The target is a GTP cyclohydrolase I family protein from Piscirickettsia salmonis.

Target sequence: MNSAIVAHKNILPYHNHEINHSHILQALNVNQSFKLNISLENLTLISLSAKDNIEYTANIFIEYVPNNLLLEIFSLKNYIEAFKSSSTYLEQVIDIIYKDIQQTIKPNTLKVTLKRNCKADFPVTLTINSSDQ

Starting minibinder sequence: SEEEDEALFSEILQGLVELYELSETQTAAEFKASRKEVIKEANELADKIEDPEPRKNALEIIKNSAKKFKERGEEIAAAE

Here is the predicted structure of the unmutated complex.
Amino acid sequence: MNSAIVAHKNILPYHNHEINHSHILQALNVNQSFKLNISLENLTLISLSAKDNIEYTANIFIEYVPNNLLLEIFSLKNYIEAFKSSSTYLEQVIDIIYKDIQQTIKPNTLKVTLKRNCKADFPVTLTINSSDQ
Amino acid sequence: SEEEDEALFSEILQGLVELYELSETQTAAEFKASRKEVIKEANELADKIEDPEPRKNALEIIKNSAKKFKERGEEIAAAE
Repeated sequence: MNSAIVAHKNILPYHNHEINHSHILQALNVNQSFKLNISLENLTLISLSAKDNIEYTANIFIEYVPNNLLLEIFSLKNYIEAFKSSSTYLEQVIDIIYKDIQQTIKPNTLKVTLKRNCKADFPVTLTINSSDQ
Repeated sequence: SEEEDEALFSEILQGLVELYELSETQTAAEFKASRKEVIKEANELADKIEDPEPRKNALEIIKNSAKKFKERGEEIAAAE
């Protein structure tokens, strides 16, 4: 029971750190169903690692085919900047960003890629693609 | 072509993202100059979009962004 108690305590503080910045994202309404594939590249995210609270940097790549809503650029940058105050793992960050974009603009297709460039470690690339869901 | 329109639209958006990044480091005077140049270039790119619907949407995005970036420039000036 001691290991279960310790695991419960460690998990509880970890699970109580929900990150919700979705209210910052805004959409622009467009007239008609919009067929173009839109690419936004090299959006810089800075956040704190949940493991050691050390700052890390990642680059965000967003590709989507919109339905009737486009990501508004100013709110998108503000949204990304909000992660600076959050203690997160990169795997959580991509999941949160993907879900928040999907809910905000409900695009026909969405692909989100995060790349963490590590001078001392191997680089990490994570991708969530609507075609794989 | 649709591929050319996609590249133009994405280039417009990327330019606006870069302008936002400049707002984080530039003085109010520098940002005013950058804002005018980037918005002018964005409009020139939008005019090259062949399909009228994406062109209209690009122009609307540029207009909305220009208003927000002007407000951002005023915030920078007030903080100086």

Nothing here comes from measurement: the structures and the outcomes are all predictions.

The binder's Phe69, in helix 3, rests against the target's Phe74. Is predicted binding preserved, improved, or reduced following F69Y? Improved, and this mutant becomes the running best. Tyr69 still meets Phe74. Elsewhere, binder Asn64 gains target Leu28, while binder Phe9 and Val17 lose target Leu70 and Ile73, and binder Lys68 loses its salt bridge to target Glu72. These shifts do not readily explain the gain.

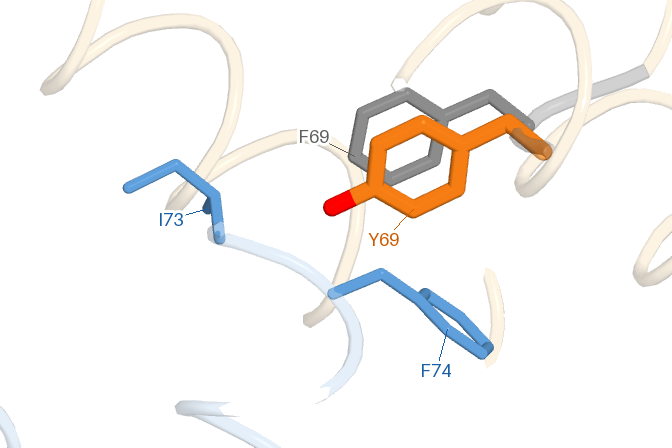
F69Y beside target Ile73 and Phe74, with the old side chain gray, the new one orange and the target's residues blue. Here and below, any dashes link polar atoms that lie close in one sampled model; a bond that most other predictions lack is treated as absent in the text.

Binder Val17, in helix 1, touches target Leu43 and Lys77. Does V17I represent an improvement? No; predicted binding is neither better nor worse, and valine stays. The larger isoleucine also reaches target Leu40, apparently to little effect.

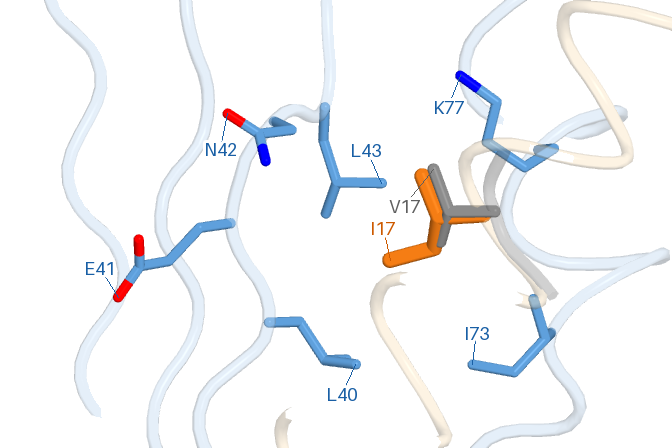
V17I among target Leu40, Leu43, Ile73 and Lys77.

A turn beyond Val17, binder Glu21 forms a salt bridge with target Lys77, while Ser65 in helix 3 only grazes target Glu72. What is the expected outcome of V17I, E21D and S65Q together? Binding is likely improved, and all three carry forward. Ile17 contacts target Leu40, Leu43, Ile73 and Lys77, Asp21 keeps the salt bridge, and the longer Gln65 hydrogen bonds to Glu72. V17I did little alone, but this mutant cannot divide the credit.

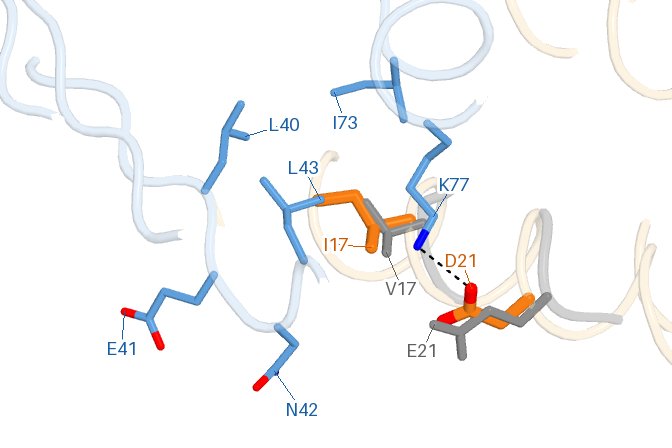
V17I and E21D with target Leu40, Leu43, Ile73 and Lys77.

Binder Asp21 now pairs with target Lys77. How does D21E alter the way the binder recognises the target? Predicted recognition worsens, so aspartate stays. Glu21 loses the salt bridge and merely brushes target Asn42. Other contacts rearrange, and the losses include binder Glu6's hydrogen bond to target Asn37. Glutamate did reach Lys77 earlier, so the shorter acid's advantage may depend on the surrounding residues.

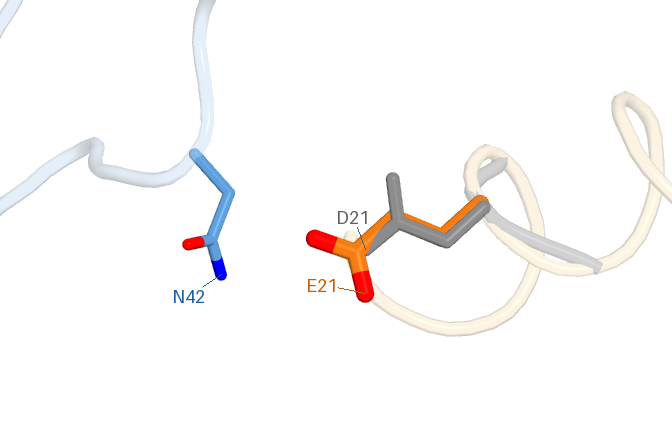
D21E near target Asn42, with the old binder laid onto the new pose.

Binder Glu24, in helix 1, sits near another negative charge, target Glu81. Is predicted binding preserved, improved, or reduced following E24Q? Preserved, and the running best stands. Neutral Gln24 removes the like-charge pairing but finds no steady partner, suggesting that the repulsion costs little.

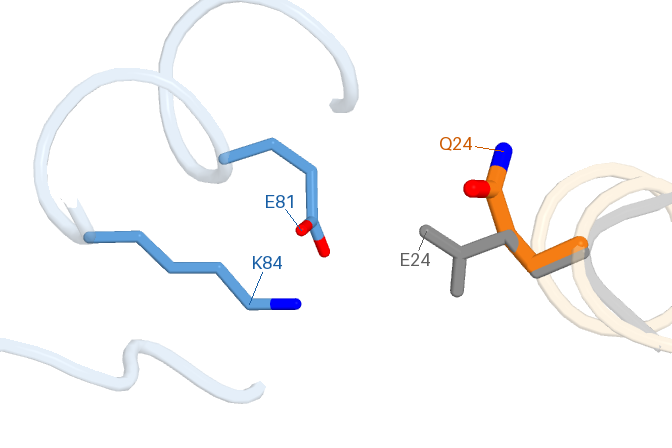
E24Q with target Glu81 and Lys84.

Binder Phe9 nestles among target Phe34, Leu36, Ile38 and Leu70. Binder Asn57 touches target Val30 and Phe34, and binder Gln65 hydrogen bonds to target Glu72. Does combining F9Y, N57D and Q65E improve binding? No, it is a large predicted regression, and the mutant is dropped. Tyr9 retains only Leu36, while Asp57 and Glu65 hardly reach the target. A hydroxyl in a hydrophobic patch could be costly, as could new acids beside that patch and Glu72, but their effects are not separated.

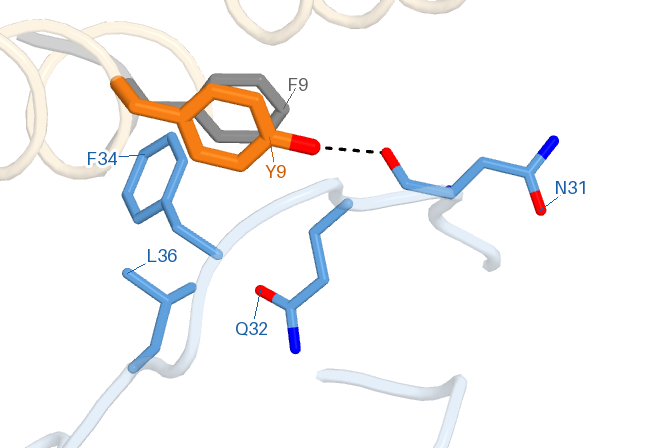
F9Y with target Gln32, Phe34 and Leu36, the old binder laid onto the new pose.

Binder Arg72, in helix 3, lies against target Phe74. What should we expect from R72S? Predicted binding is comparable to the running best, which keeps arginine. Serine still touches Phe74, so neither length nor positive charge seems essential here.

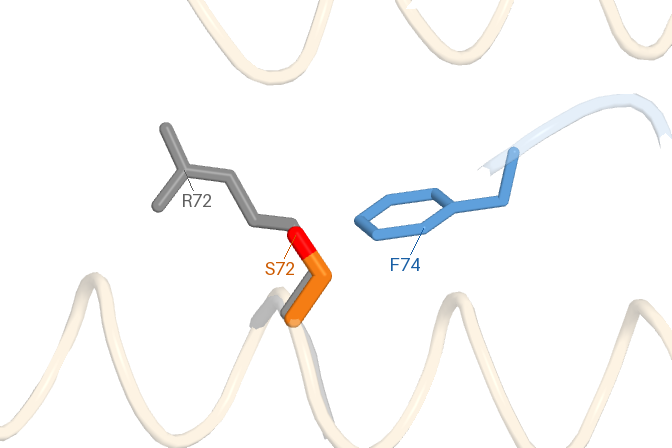
R72S beside target Phe74.

Binder Ile12 and Gly15, in helix 1, have no lasting contact with the target. How do I12V and G15E alter recognition? It is unchanged in the prediction, and neither replacement is kept. The new residues also stay clear of the target, which probably explains the indifference.

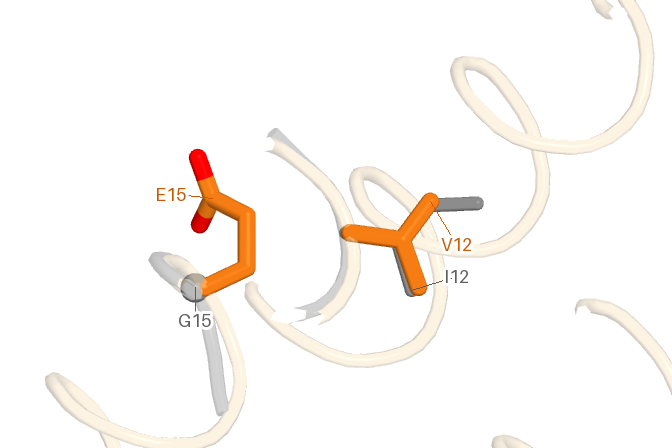
I12V and G15E, with no target residue close enough to draw.

Binder Glu60, in helix 3, also lacks a regular partner on the target. Is predicted binding preserved, improved, or reduced following E60D? Preserved, and glutamate stays. Aspartate carries the same charge and likewise makes no stable contact, so the target presumably sees little difference.

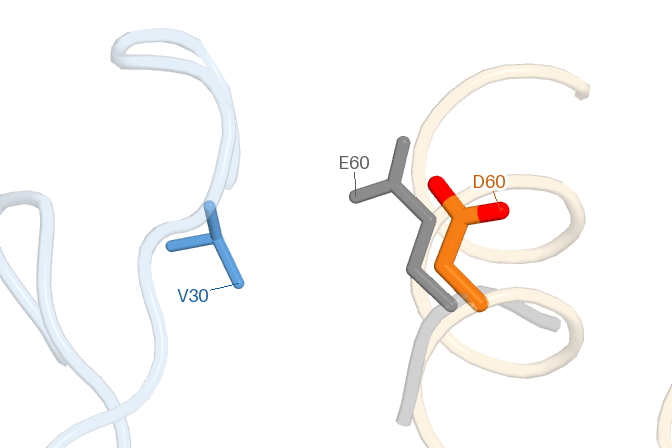
E60D near target Val30.

Binder Glu24 lies near target Glu81, binder Asn57 against target Val30 and Phe34, and binder Tyr69 against target Phe74. Do E24K, N57F and Y69F together represent an improvement? No; computed binding is about the same, and none is adopted. Lys24 makes a salt bridge with Glu81, Phe57 meets target Val30 and Gln32, and Phe69 keeps Phe74. Since Y69F reverses an earlier gain, opposing effects may be cancelling.

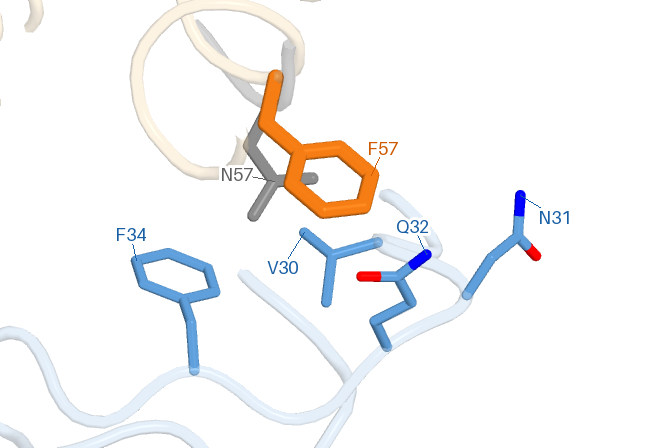
N57F with target Val30, Asn31, Gln32 and Phe34.

Binder Ile17 sits among target Leu40, Leu43, Ile73 and Lys77. In helix 3, Asn64 skims target Leu28 and Glu72, and Tyr69 leans on target Phe74. What is the expected outcome of I17F, N64F and Y69L? Binding is likely impaired, so the running best holds. Phe17 reaches target Leu76 and Ile80 but gives up Leu40, Phe64 settles against Leu28 and Glu72, and Leu69 loses Phe74. Binder Leu13 also leaves Leu40. The added bulk may displace useful packing, or the missing ring at 69 may matter.

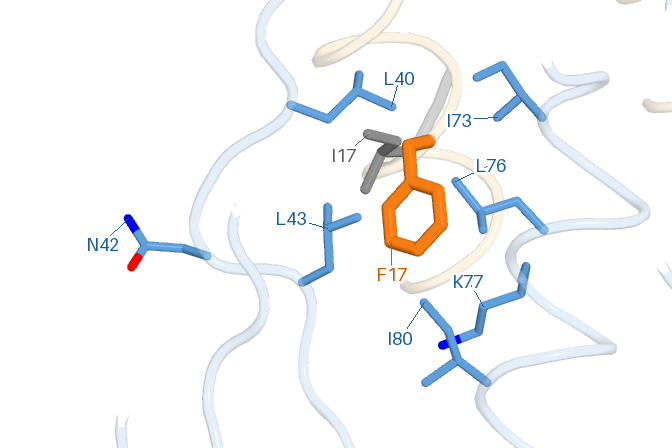
I17F among target Leu40, Leu43, Ile73, Leu76, Lys77 and Ile80.

One turn from Ile17 and its largely hydrophobic site, binder Tyr20 contacts target Phe74 and Lys77 and hydrogen bonds to target Asn78 and Glu81. How do I17Q and Y20R alter recognition? Predicted recognition worsens greatly, and both are discarded. The binder cannot be placed reliably, so there are no new contacts to interpret. Losing a hydrophobic side chain and an aromatic ring together plausibly removes an anchor for helix 1.

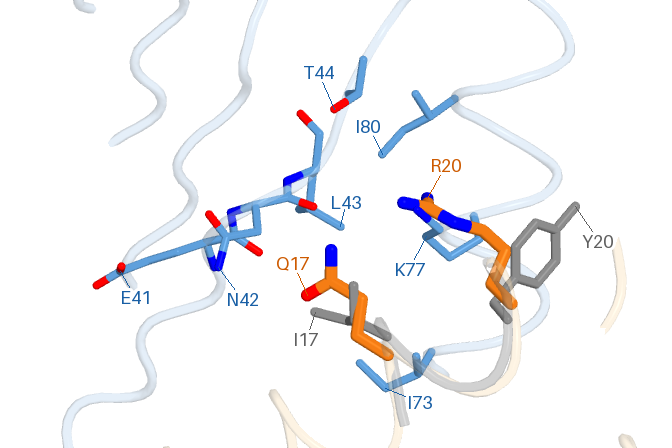
I17Q and Y20R laid onto the earlier design's pose, near target Leu43, Ile73, Lys77 and Ile80.

Binder Glu6 touches target Leu36 and Asn37, hydrogen bonding to the latter's backbone, while binder Glu24 neighbours target Glu81. Is predicted binding preserved, improved, or reduced following E6M and E24A? Reduced, and neither is kept. Met6 retains the packing without the hydrogen bond, Ala24 has no steady contact, and binder Phe9 loses target Ile38. Position 24 has tolerated other replacements, making the lost bond the likelier cause, though an unproven one.

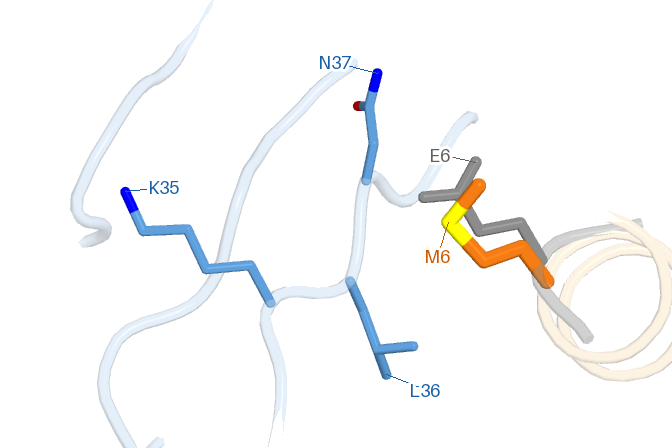
E6M with target Lys35, Leu36 and Asn37.

Binder Leu16, in helix 1, touches target Ile73, and Pro54, in helix 3, touches target Leu36. Does the mutant with L16F and P54L improve binding? Yes, it is a predicted improvement and the new running best. Phe16 stays on Ile73, while Leu54 spans target Phe34 and Leu36. Larger nonpolar side chains may cover these hydrophobic surfaces better, although neither replacement is tested alone.

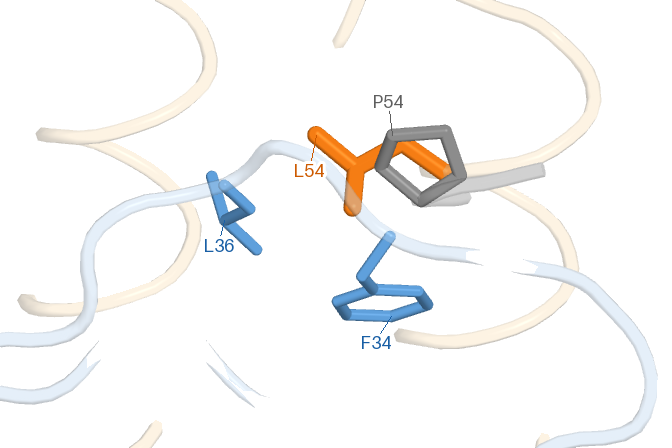
P54L beside target Phe34 and Leu36.

Binder Phe9 now contacts target Leu36, Ile38 and Leu70, and binder Glu53 just brushes target Gln32. What should we expect from F9N and E53M? Predicted binding is severely impaired, and the running best stays. The binder adopts a different pose, with Asn9 grazing target Glu72 and Phe74 and Met53 finding no lasting partner. Losing the hydrophobic ring is the more plausible cause, though E53M could contribute.

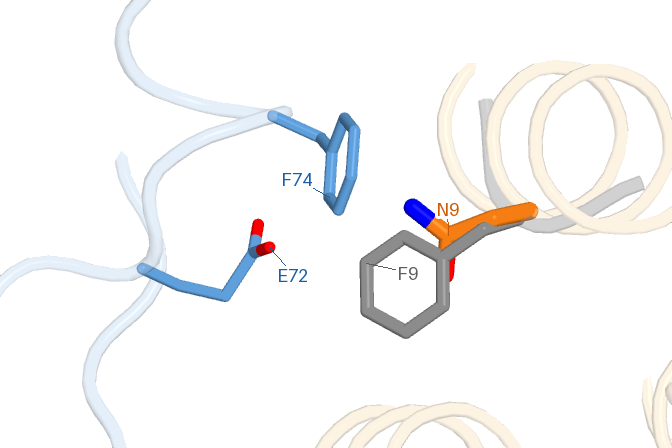
F9N near target Glu72 and Phe74, with the old binder laid onto the new pose.

Binder Ile17 still meets target Leu40, Leu43, Ile73 and Lys77. How does I17T alter recognition? Modelled recognition is essentially unchanged, and isoleucine stays. Thr17 keeps Leu43 and Ile73, while binder Leu13 gains target Ile38. Valine, isoleucine and threonine all branch at the beta carbon, so that compact shape may be enough.

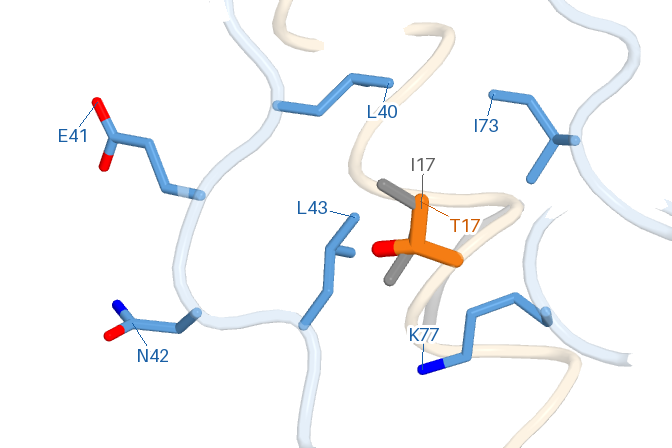
I17T among target Leu40, Leu43, Ile73 and Lys77.

The best design overall carries L16F, V17I, E21D, P54L, S65Q and F69Y. It is predicted to bind far better than the start, with a confidently modelled interface.

Final sequence: SEEEDEALFSEILQGFIELYDLSETQTAAEFKASRKEVIKEANELADKIEDPELRKNALEIIKNQAKKYKERGEEIAAAE

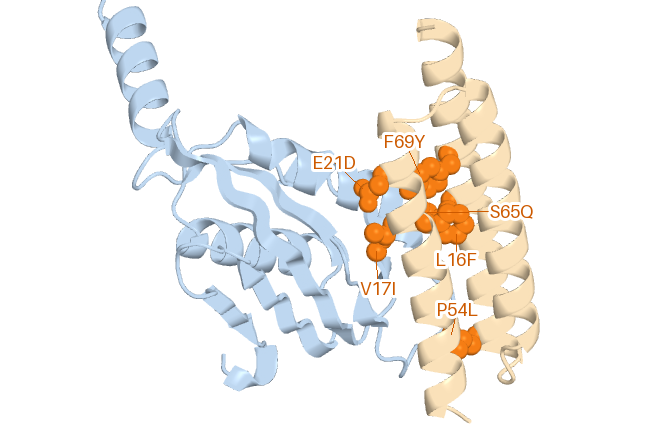
The final complex, with the target pale blue, the binder pale orange and side chains that differ from the start as orange spheres.

The predictions favor a binder that covers this target's hydrophobic surface with helices 1 and 3. Binder Phe9, Leu54 and Ile61 share the patch formed by target Leu28, Phe34, Leu36, Ile38 and Leu70. Binder Leu13, Phe16 and a compact branched residue at 17 cover target Leu40, Leu43 and Ile73. Tyrosines at binder positions 20 and 69 meet target Phe74.

Around that core, the favored design places polar partners: binder Asp21 for target Lys77, binder Gln65 for target Glu72, binder Tyr20 for target Asn78 and binder Lys68 for target Gln26. Binder Glu6, Ser10 and Gln14 hydrogen bond to the target's backbone. Positions 10, 13, 14, 61 and 68 are never varied, so their roles rest on modelled contacts alone, while 12, 15, 24, 60 and 72 appear tolerant.

The predictions argue against lengthening Asp21 in this setting. With less certainty, because the replacements come in groups, they also disfavor removing Glu6's hydrogen bond and adding bulk at 17 and 64 while losing the ring at 69. Above all, they discourage more polar replacements for Phe9 or for the Ile17 and Tyr20 pair, which accompany the largest predicted losses.